The starting design is a helical minibinder of 67 residues, set against a bacterial EVE domain-containing protein. It meets the target mainly through helix 3, helix 4 and the short loop between them, with helix 1 reaching in from one side. All structures and effects described here come from computational prediction and an assessment of the modelled interface, not from measurement.

Target sequence: MMQRYWVCNAAQEHVHIVQKKGYTQVNMGPREPLAKMNVGDWILYYSPTIYFEEACESCQQFTGIASVTDTRIYPQGNRQPDHWRRNVEFFECTPHHPSEFIGKVSFLPKDTDWKKILQKPIFEISREDFAIIAQKILIPNQSKVLLY

Starting binder sequence: MSRRERRGRREFEALADQAYEAKRAGDRERYAALIAELARVPLSEETFDSLQDMLTIEDFGAVRRLR

A model of the two together, with the target as the first chain:
């Protein structure tokens, strides 16, 4: 009925890898967060760093938007049996810093430590908050389709 | 796929198995050495990308950076 909207923390390199393959995986591969999703849910990626294991936050941008396309939650493979995947479709967007949305979305209120909020591996947001961010970061042709 | 690509794929898979074993054993030095060896396997970008499943996303990224 109502779609759910998620913010997922991942290095930009992680986002690029999963974007090429058409799946989502929460950091460290847990199954439980994927099981809470429904087909048609949306995922907004936040990337604190460009690469894994960086000492400082080299990216600090929203870097990806995807929609859940499949009911299956499946293991990556025999070598990584505790890392779980769910298929998604990625949409083209441009990276945007969270400062553009402070005070405009409820999960980034003014005068808050937005870095701590966005450190969560994954958390749910409202449709209104998702729409505000997606409308700005999706390339123009795709923003009309997704906000319907 | 060519004979050279098949050999490179098999070498990568064998090293990935060894890296998995080293990680489980907590052998950090052996693990780091295996990541470096994985980066030196001569593979096309297409073949390398097709092998992502052999490693965690993190380790695949580390190997890509060293290539």
């Amino acid at each position: 009925m109502m779609q759910r909207y998620w913010v997922c923390n991942a290095a930009q390199e992680h986002v690029h890898i999963v974007q090429k393959k058409g799946y989502t995986q929460v950091n460290m591969g847990p199954r439980e967060p994927l099981a809470k999703m429904n087909v048609g849910d949306w995922i907004l990626y936040y990337s604190p760093t460009i690469y894994f294991e960086e000492a400082c936050e080299s990216c600090q941008q929203f870097t990806g938007i995807a929609s859940v396309t499949d009911t299956r939650i499946y293991p990556q493979g025999n070598r990584q049996p505790d890392h779980w995947r769910r298929n998604v479709e990625f949409f083209e967007c441009t990276p945007h810093h969270p400062s553009e949305f402070i005070g405009k979305v409820s999960f980034l209120p003014k005068d808050t430590d937005w870095k701590k909020i966005l450190q969560k591996p994954i958390f749910e947001i409202s449709r209104e908050d998702f729409a505000i961010i997606a409308q700005k970061i999706l390339i123009p042709n795709q923003s009309k389709v997704l906000l319907y | 796929m060519s004979r050279r690509e098949r050999r490179g794929r098999r070498e990568f898979e064998a090293l990935a198995d060894q890296a998995y074993e080293a990680k489980r054993a907590g052998d950090r030095e052996r693990y780091a050495a295996l990541i470096a060896e994985l980066a030196r396997v001569p593979l096309s970008e297409e073949t390398f990308d097709s092998l992502q499943d052999m490693l965690t996303i993190e380790d695949f990224g580390a190997v890509r950076r060293l290539r």

On binder helix 1, D17 forms a salt bridge with target R79 and Y20 rests against the same arginine. On helix 3, D49 pairs with target K20 and makes a backbone hydrogen bond to target K21. Binder Q52 lies against target I17 and hydrogen-bonds to target Y23 and R85. Binder D53 also pairs with that R85, and binder M54 leans on target R79. Binder D53 and L55 make backbone hydrogen bonds to target Q76, while T56 in the loop touches target H83.

On helix 4, I57 nestles among target H14, I17, Y23, Q25 and F52. Binder E58 lies against target F52, and binder F60 against target I17. Binder R65 pairs with target E13 and rests on target Y51, and binder R64 sits near the like charge of target K20. This design is the current lead to begin with, and every mutation is a change to the binder.

E13->A leaves predicted binding about the same. This helix 1 glutamate only grazes target R79, and so does the alanine, so the acid appears to contribute little from here. Binder Y20 also stops resting on that arginine, at no evident cost. The mutation is not kept.

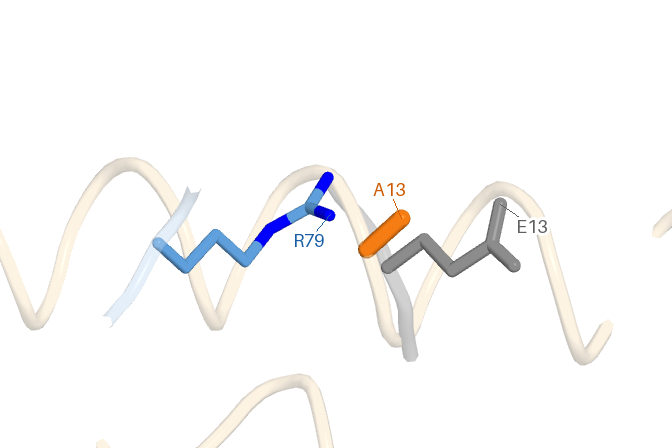
Binder E13->A beside target R79, with the old side chain in gray, the new one in orange and the target's residues in blue. The close-ups each come from a single predicted structure, whose polar contacts are dashed; the text counts only contacts that most of the models share.

With L55->I, computed binding is essentially unchanged. This loop residue hydrogen-bonds to target Q76 through the backbone both before and after, and such a bond need not depend on where the side chain branches. The current lead keeps its leucine.

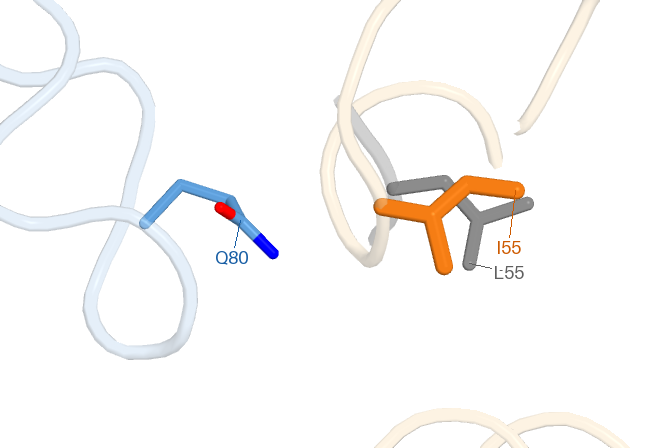
Binder L55->I, shown with target Q80.

Y20->V is predicted to strengthen binding. The tyrosine on helix 1 lay against target R79, whereas the much smaller valine only brushes target Q80. The loss of a contact does not by itself explain a gain. One possibility is that the bulky ring keeps neighboring residues from settling against this target loop. The mutant becomes the current lead.

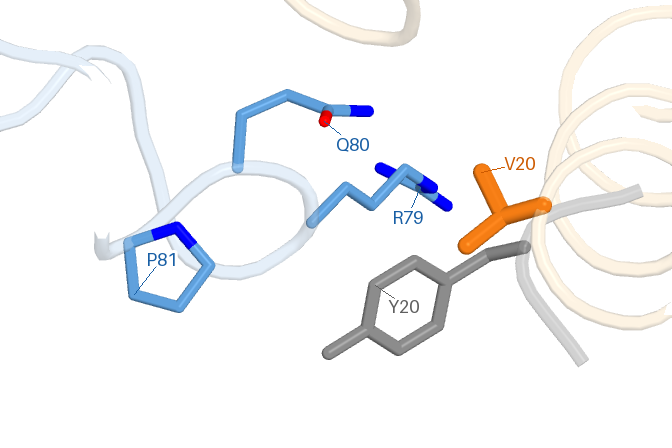
Binder Y20->V near target R79, Q80 and P81.

For Q52->P, predicted binding is far weaker. The glutamine lay against target I17 and hydrogen-bonded to target Y23 and R85, and without it the model cannot place the binder reliably. Proline has no polar side chain to make those bonds, and it lacks the backbone NH that a helix relies on. It probably disturbs helix 3 as well as removing the contacts, and it is discarded.

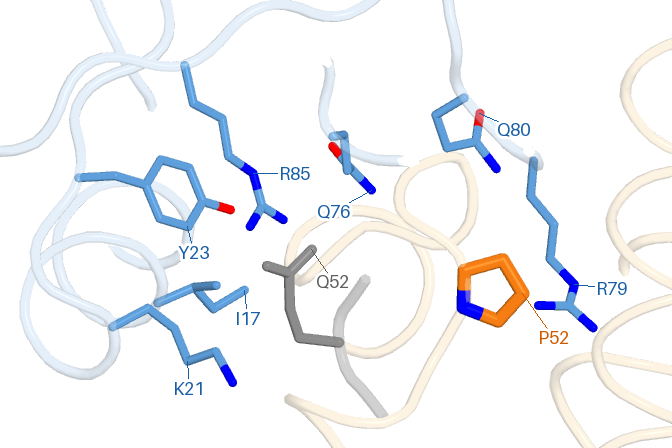
Binder Q52->P laid onto the earlier design's pose, with target residues including I17, Y23 and R85.

V20->Q makes no appreciable difference to predicted binding. Where valine skimmed target Q80, glutamine hydrogen-bonds to the backbone of target R79. Meanwhile, binder M54 loses a backbone hydrogen bond to target Q80 that it makes in the current lead, so the two changes may cancel. Position 20 seems to accept polar and nonpolar side chains smaller than tyrosine about equally. Valine stays.

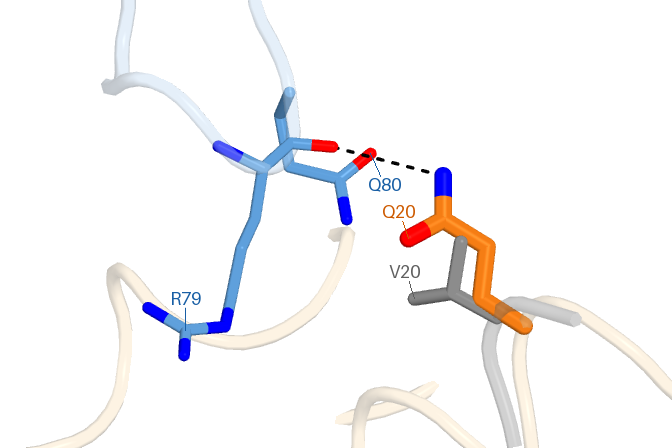
Binder V20->Q next to target R79 and Q80.

Computed binding goes down with Q52->V. Valine touches target K21 but gives up the glutamine's contact with target I17 and its hydrogen bonds to target Y23 and R85. The salt bridge from binder D49 to target K20 also disappears. Binder E58 and R64 move away from the like charges of target E53 and K20, respectively, but that relief is evidently not enough. A short, nonpolar side chain seems poorly matched to the hydroxyl and guanidinium groups at this site, so the mutation is dropped.

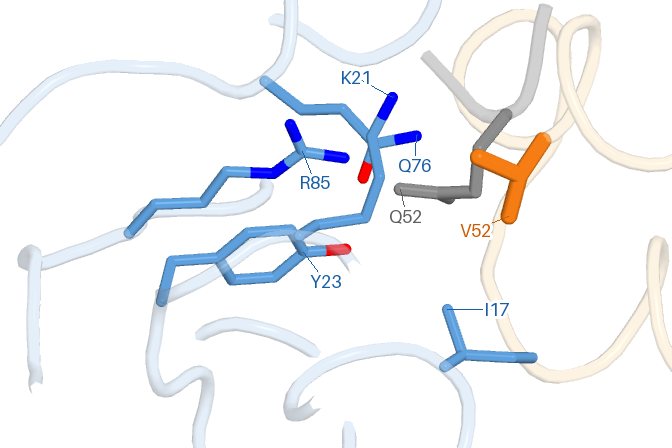
Binder Q52->V among target I17, K21, Y23, Q76 and R85.

The mutant L55->Q/E58->D/R64->E is predicted to weaken binding sharply. In the current lead, L55 makes its backbone bond to target Q76, E58 lies on target F52 near the like-charged target E53, and R64 is close to target K20. An acid at position 64 might be expected to suit that lysine, but the mutant has no dependable docked position in which to check. A polar residue in the loop or a shorter reach at position 58 could be costly, though the three effects cannot be separated. None is carried forward.

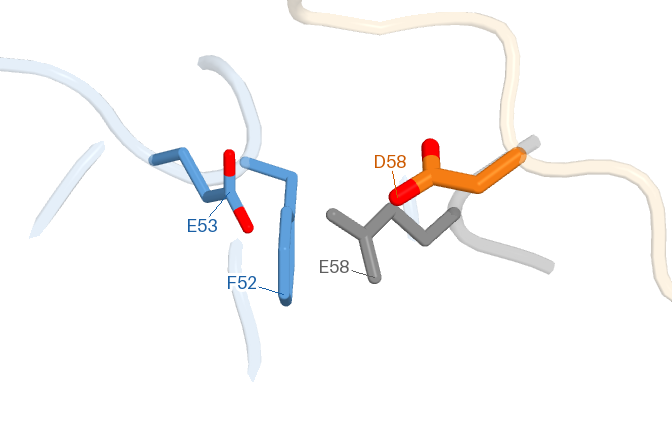
Binder E58->D laid onto the earlier design's pose, beside target F52 and E53.

D17->E gives weaker predicted binding. The salt bridge from helix 1 to target R79 survives, and the longer glutamate even adds some packing against the arginine, so the contacts do not account for the decline. The extra methylene may make the pairing more strained or more costly to hold still. Aspartate is retained.

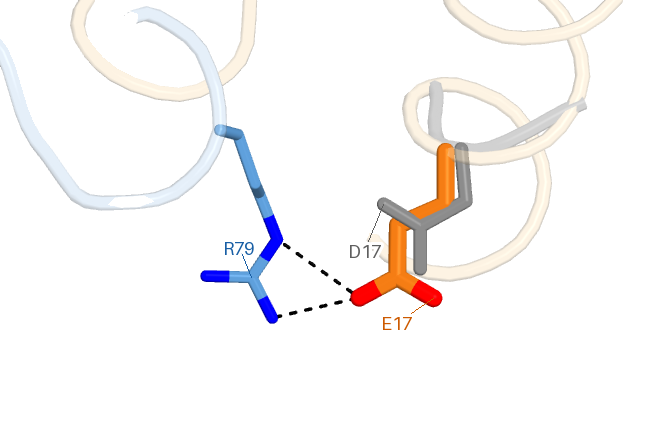
Binder D17->E with target R79.

Q52->F/D59->E/G61->A lowers computed binding. The new phenylalanine lies against target K21, Y23 and R85, but the glutamine's hydrogen bonds and its contact with target I17 are gone. On helix 4, position 59 goes from having no lasting contact to grazing target Q80. The alanine at 61 packs against target E13 and F52, where glycine only skimmed target E13 and I17. Binder V20, T56 and R64 also gain packing, on target R79, Q80 and I17 respectively.

The added packing does not translate into a better prediction. Losing the polar contacts at binder position 52 would fit the valine result, but this mutant does not isolate that cause. The current lead stands.

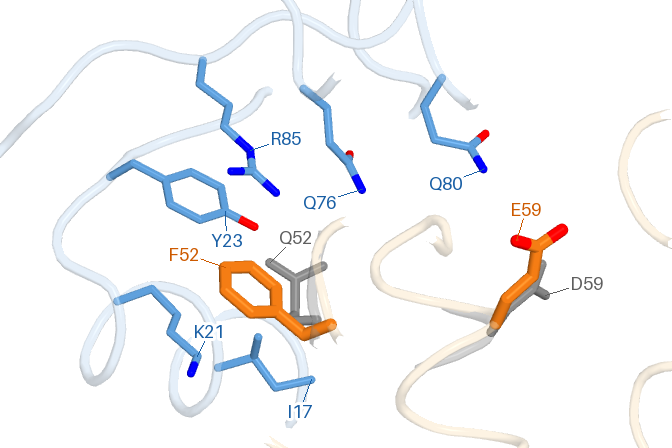
Binder Q52->F and D59->E, with target residues including K21, Y23, Q80 and R85.

Under E13->L/S50->M/F60->G, predicted binding falls steeply. Binder E13 and S50 had only glancing contacts, with target R79 and K21 respectively, while binder F60 lay against target I17. The mutant yields no trustworthy arrangement of the two chains. F60->G is a plausible suspect, since it removes a large hydrophobic side chain and puts a flexible glycine in helix 4, but the other mutations may share the blame. All three are set aside.

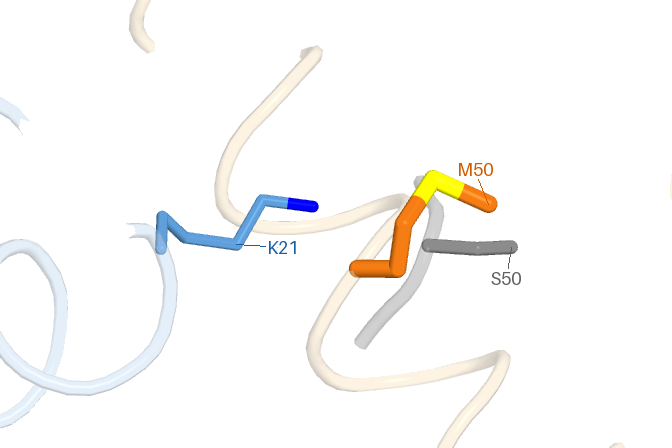
Binder S50->M laid onto the earlier design's pose, near target K21.

E11->A has no notable effect on computed binding. Neither side chain makes a persistent contact with the target from this part of helix 1, and alanine is well suited to a helix, so there is probably little to gain or lose. The glutamate remains.

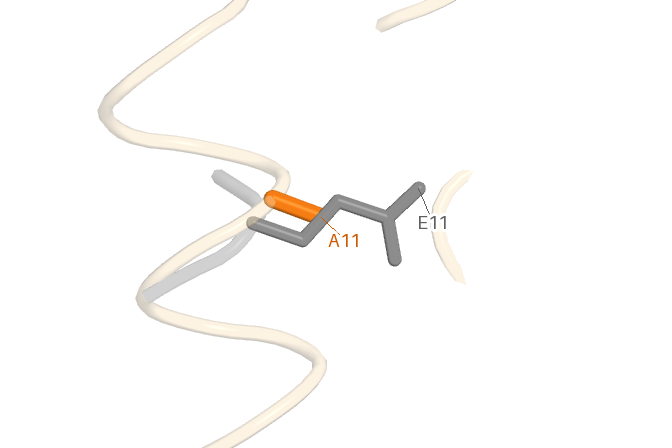
Binder E11->A, with no target residue close enough to be drawn.

Predicted binding holds about level with M54->E. Like the methionine, the glutamate lies along target R79 and makes a backbone hydrogen bond to target Q80, and it adds a salt bridge to the arginine. Binder D17 also picks up packing on that residue. The new charge pair may bring little because D17 already pairs with the arginine, and because charged groups pay a price for shedding water. The mutation is not adopted here.

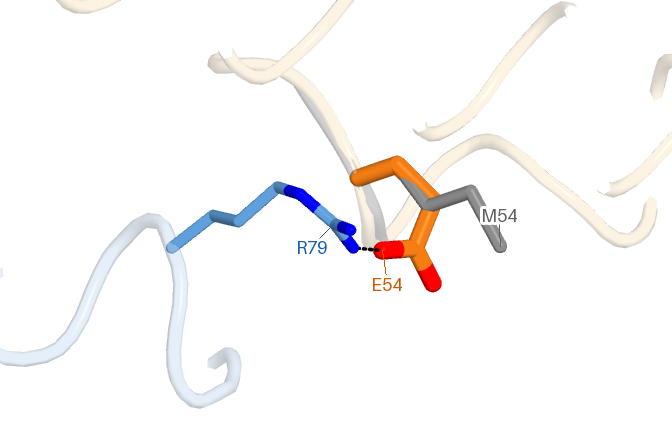
Binder M54->E alongside target R79.

Computed binding goes up with Q52->E. The glutamate keeps the contact with target I17 and the hydrogen bond to target Y23, and it now packs against target K21 and Y23 too. The hydrogen bond to target R85 becomes a salt bridge, while binder D53 loses its own salt bridge to that arginine. Glutamate has nearly the shape of glutamine, so it likely preserves the fit that proline and valine lacked while adding a charge suited to the basic surroundings. This mutant, carrying V20 and E52, is now the current lead.

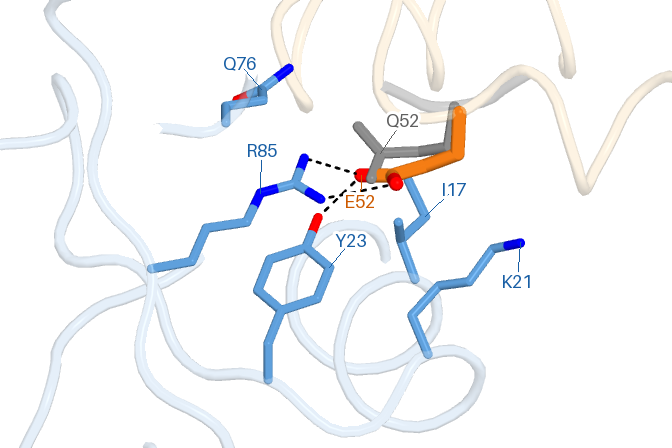
Binder Q52->E among target I17, K21, Y23, Q76 and R85.

M54->K/T56->N/R65->A is predicted to weaken binding greatly. Before the change, binder M54 contacts target R79 and Q80, T56 rests on target H83, and R65 pairs with target E13 while lying on target Y51. Afterward, the binder's placement is too uncertain for contacts to be read. Lysine would bring a positive charge up to target R79, and alanine cannot form the salt bridge made by R65. Either could matter, as could the asparagine in the loop, and none is tested alone. The current lead is unchanged.

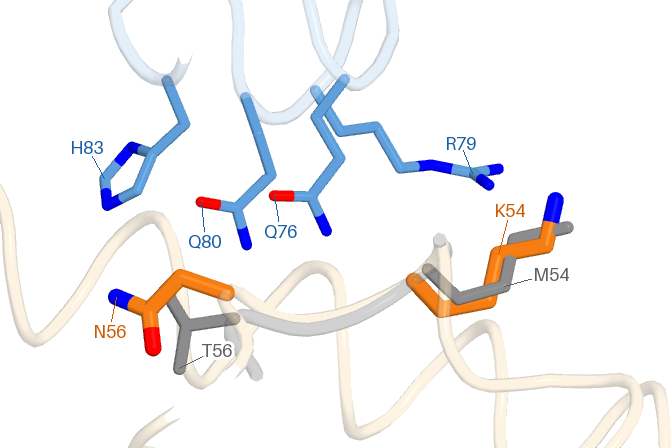
Binder T56->N and M54->K laid onto the earlier design's pose, with target Q76, R79, Q80 and H83.

With Y31->H/M54->E/L55->I, predicted binding is stronger. Position 31, on helix 2, has no regular contact with the target as either tyrosine or histidine. Binder E54 forms a salt bridge with target R79 in place of the methionine's packing there and its backbone bond to target Q80. Binder I55 keeps the backbone bond to target Q76, while binder I57 loses touch with target Y23 and Q25.

M54->E and L55->I each made little difference alone in earlier leads, and Y31->H is not tried separately. The gain could come from their combination, from the presence of binder E52, or from an indirect effect of the histidine. The contacts do not settle which. All three mutations pass into the current lead.

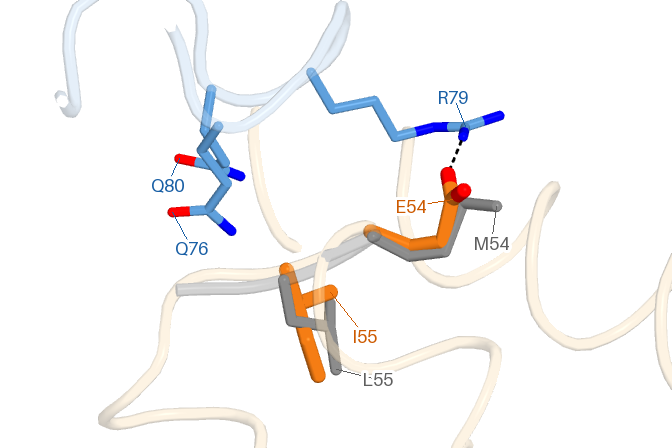
Binder M54->E and L55->I near target Q76, R79 and Q80.

A16->Y makes predicted binding much weaker. The alanine on helix 1 just brushes target R79, and the tyrosine, for all its size, only grazes target R79 and Q80. Elsewhere, binder E13 gains a salt bridge to target R79, and binder E52 gains a salt bridge to target K21 and a backbone hydrogen bond to target Q76. These additions do not explain the drop. The ring may crowd helix 1 and shift how the binder sits, so alanine is kept.

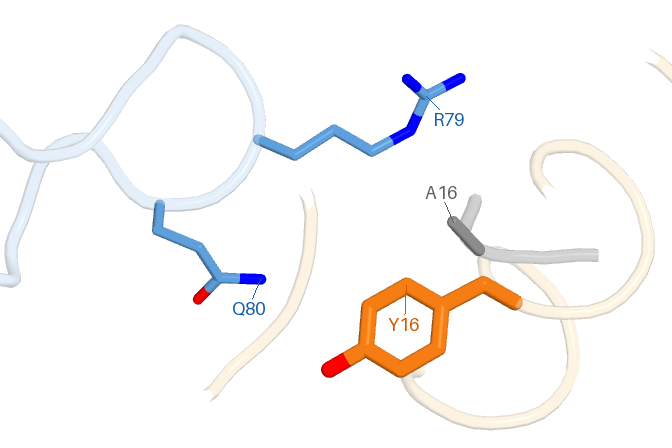
Binder A16->Y beside target R79 and Q80.

The best design overall carries Y20->V/Y31->H/Q52->E/M54->E/L55->I. Its predicted binding is far stronger than that of the starting design, and its interface is modelled with confidence.

Final binder sequence: MSRRERRGRREFEALADQAVEAKRAGDRERHAALIAELARVPLSEETFDSLEDEITIEDFGAVRRLR

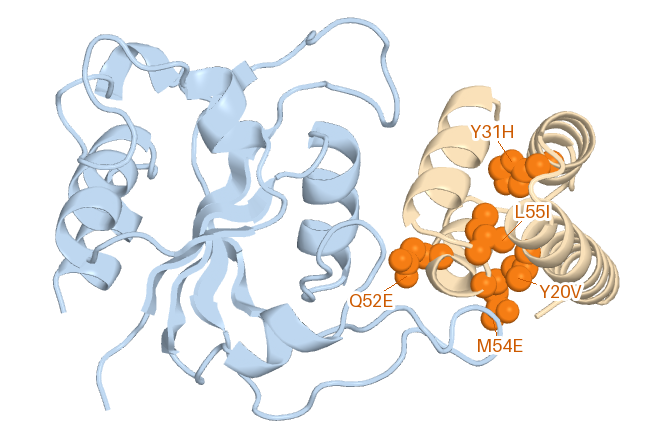
The whole final complex, with the target in pale blue, the binder in pale orange and the side chains that differ from the start as orange spheres.

Against this target, the predictions favor well-placed acids facing its basic residues. The clearest case is binder position 52, where glutamate packs against target I17, K21 and Y23, hydrogen-bonds to that tyrosine and pairs with target R85. Target R79 is met by binder D17, where aspartate is favored over glutamate, and by binder E54, whose benefit is not established on its own. Binder D49 pairs with target K20, and backbone hydrogen bonds from binder D53 and I55 hold target Q76, with leucine and isoleucine about equally acceptable at 55.

Helix 4 supplies the main nonpolar contacts, with binder I57 against target H14, I17 and F52, binder F60 against target I17, and binder E58 along target F52. Binder R65 adds a positive charge opposite target E13. These residues persist in the best design, although their individual worth is untested.

The predictions argue against proline or valine at binder position 52, and less directly against phenylalanine there. They also disfavor tyrosine on helix 1 near target R79 and Q80, preferring alanine at binder position 16 and valine or glutamine at 20. Glycine at 60, lysine at 54 and the removal of R65 call for caution, though each appears only alongside other mutations. Additional contacts alone are a poor guide here, since several mutants gain them while computed binding stays level or falls.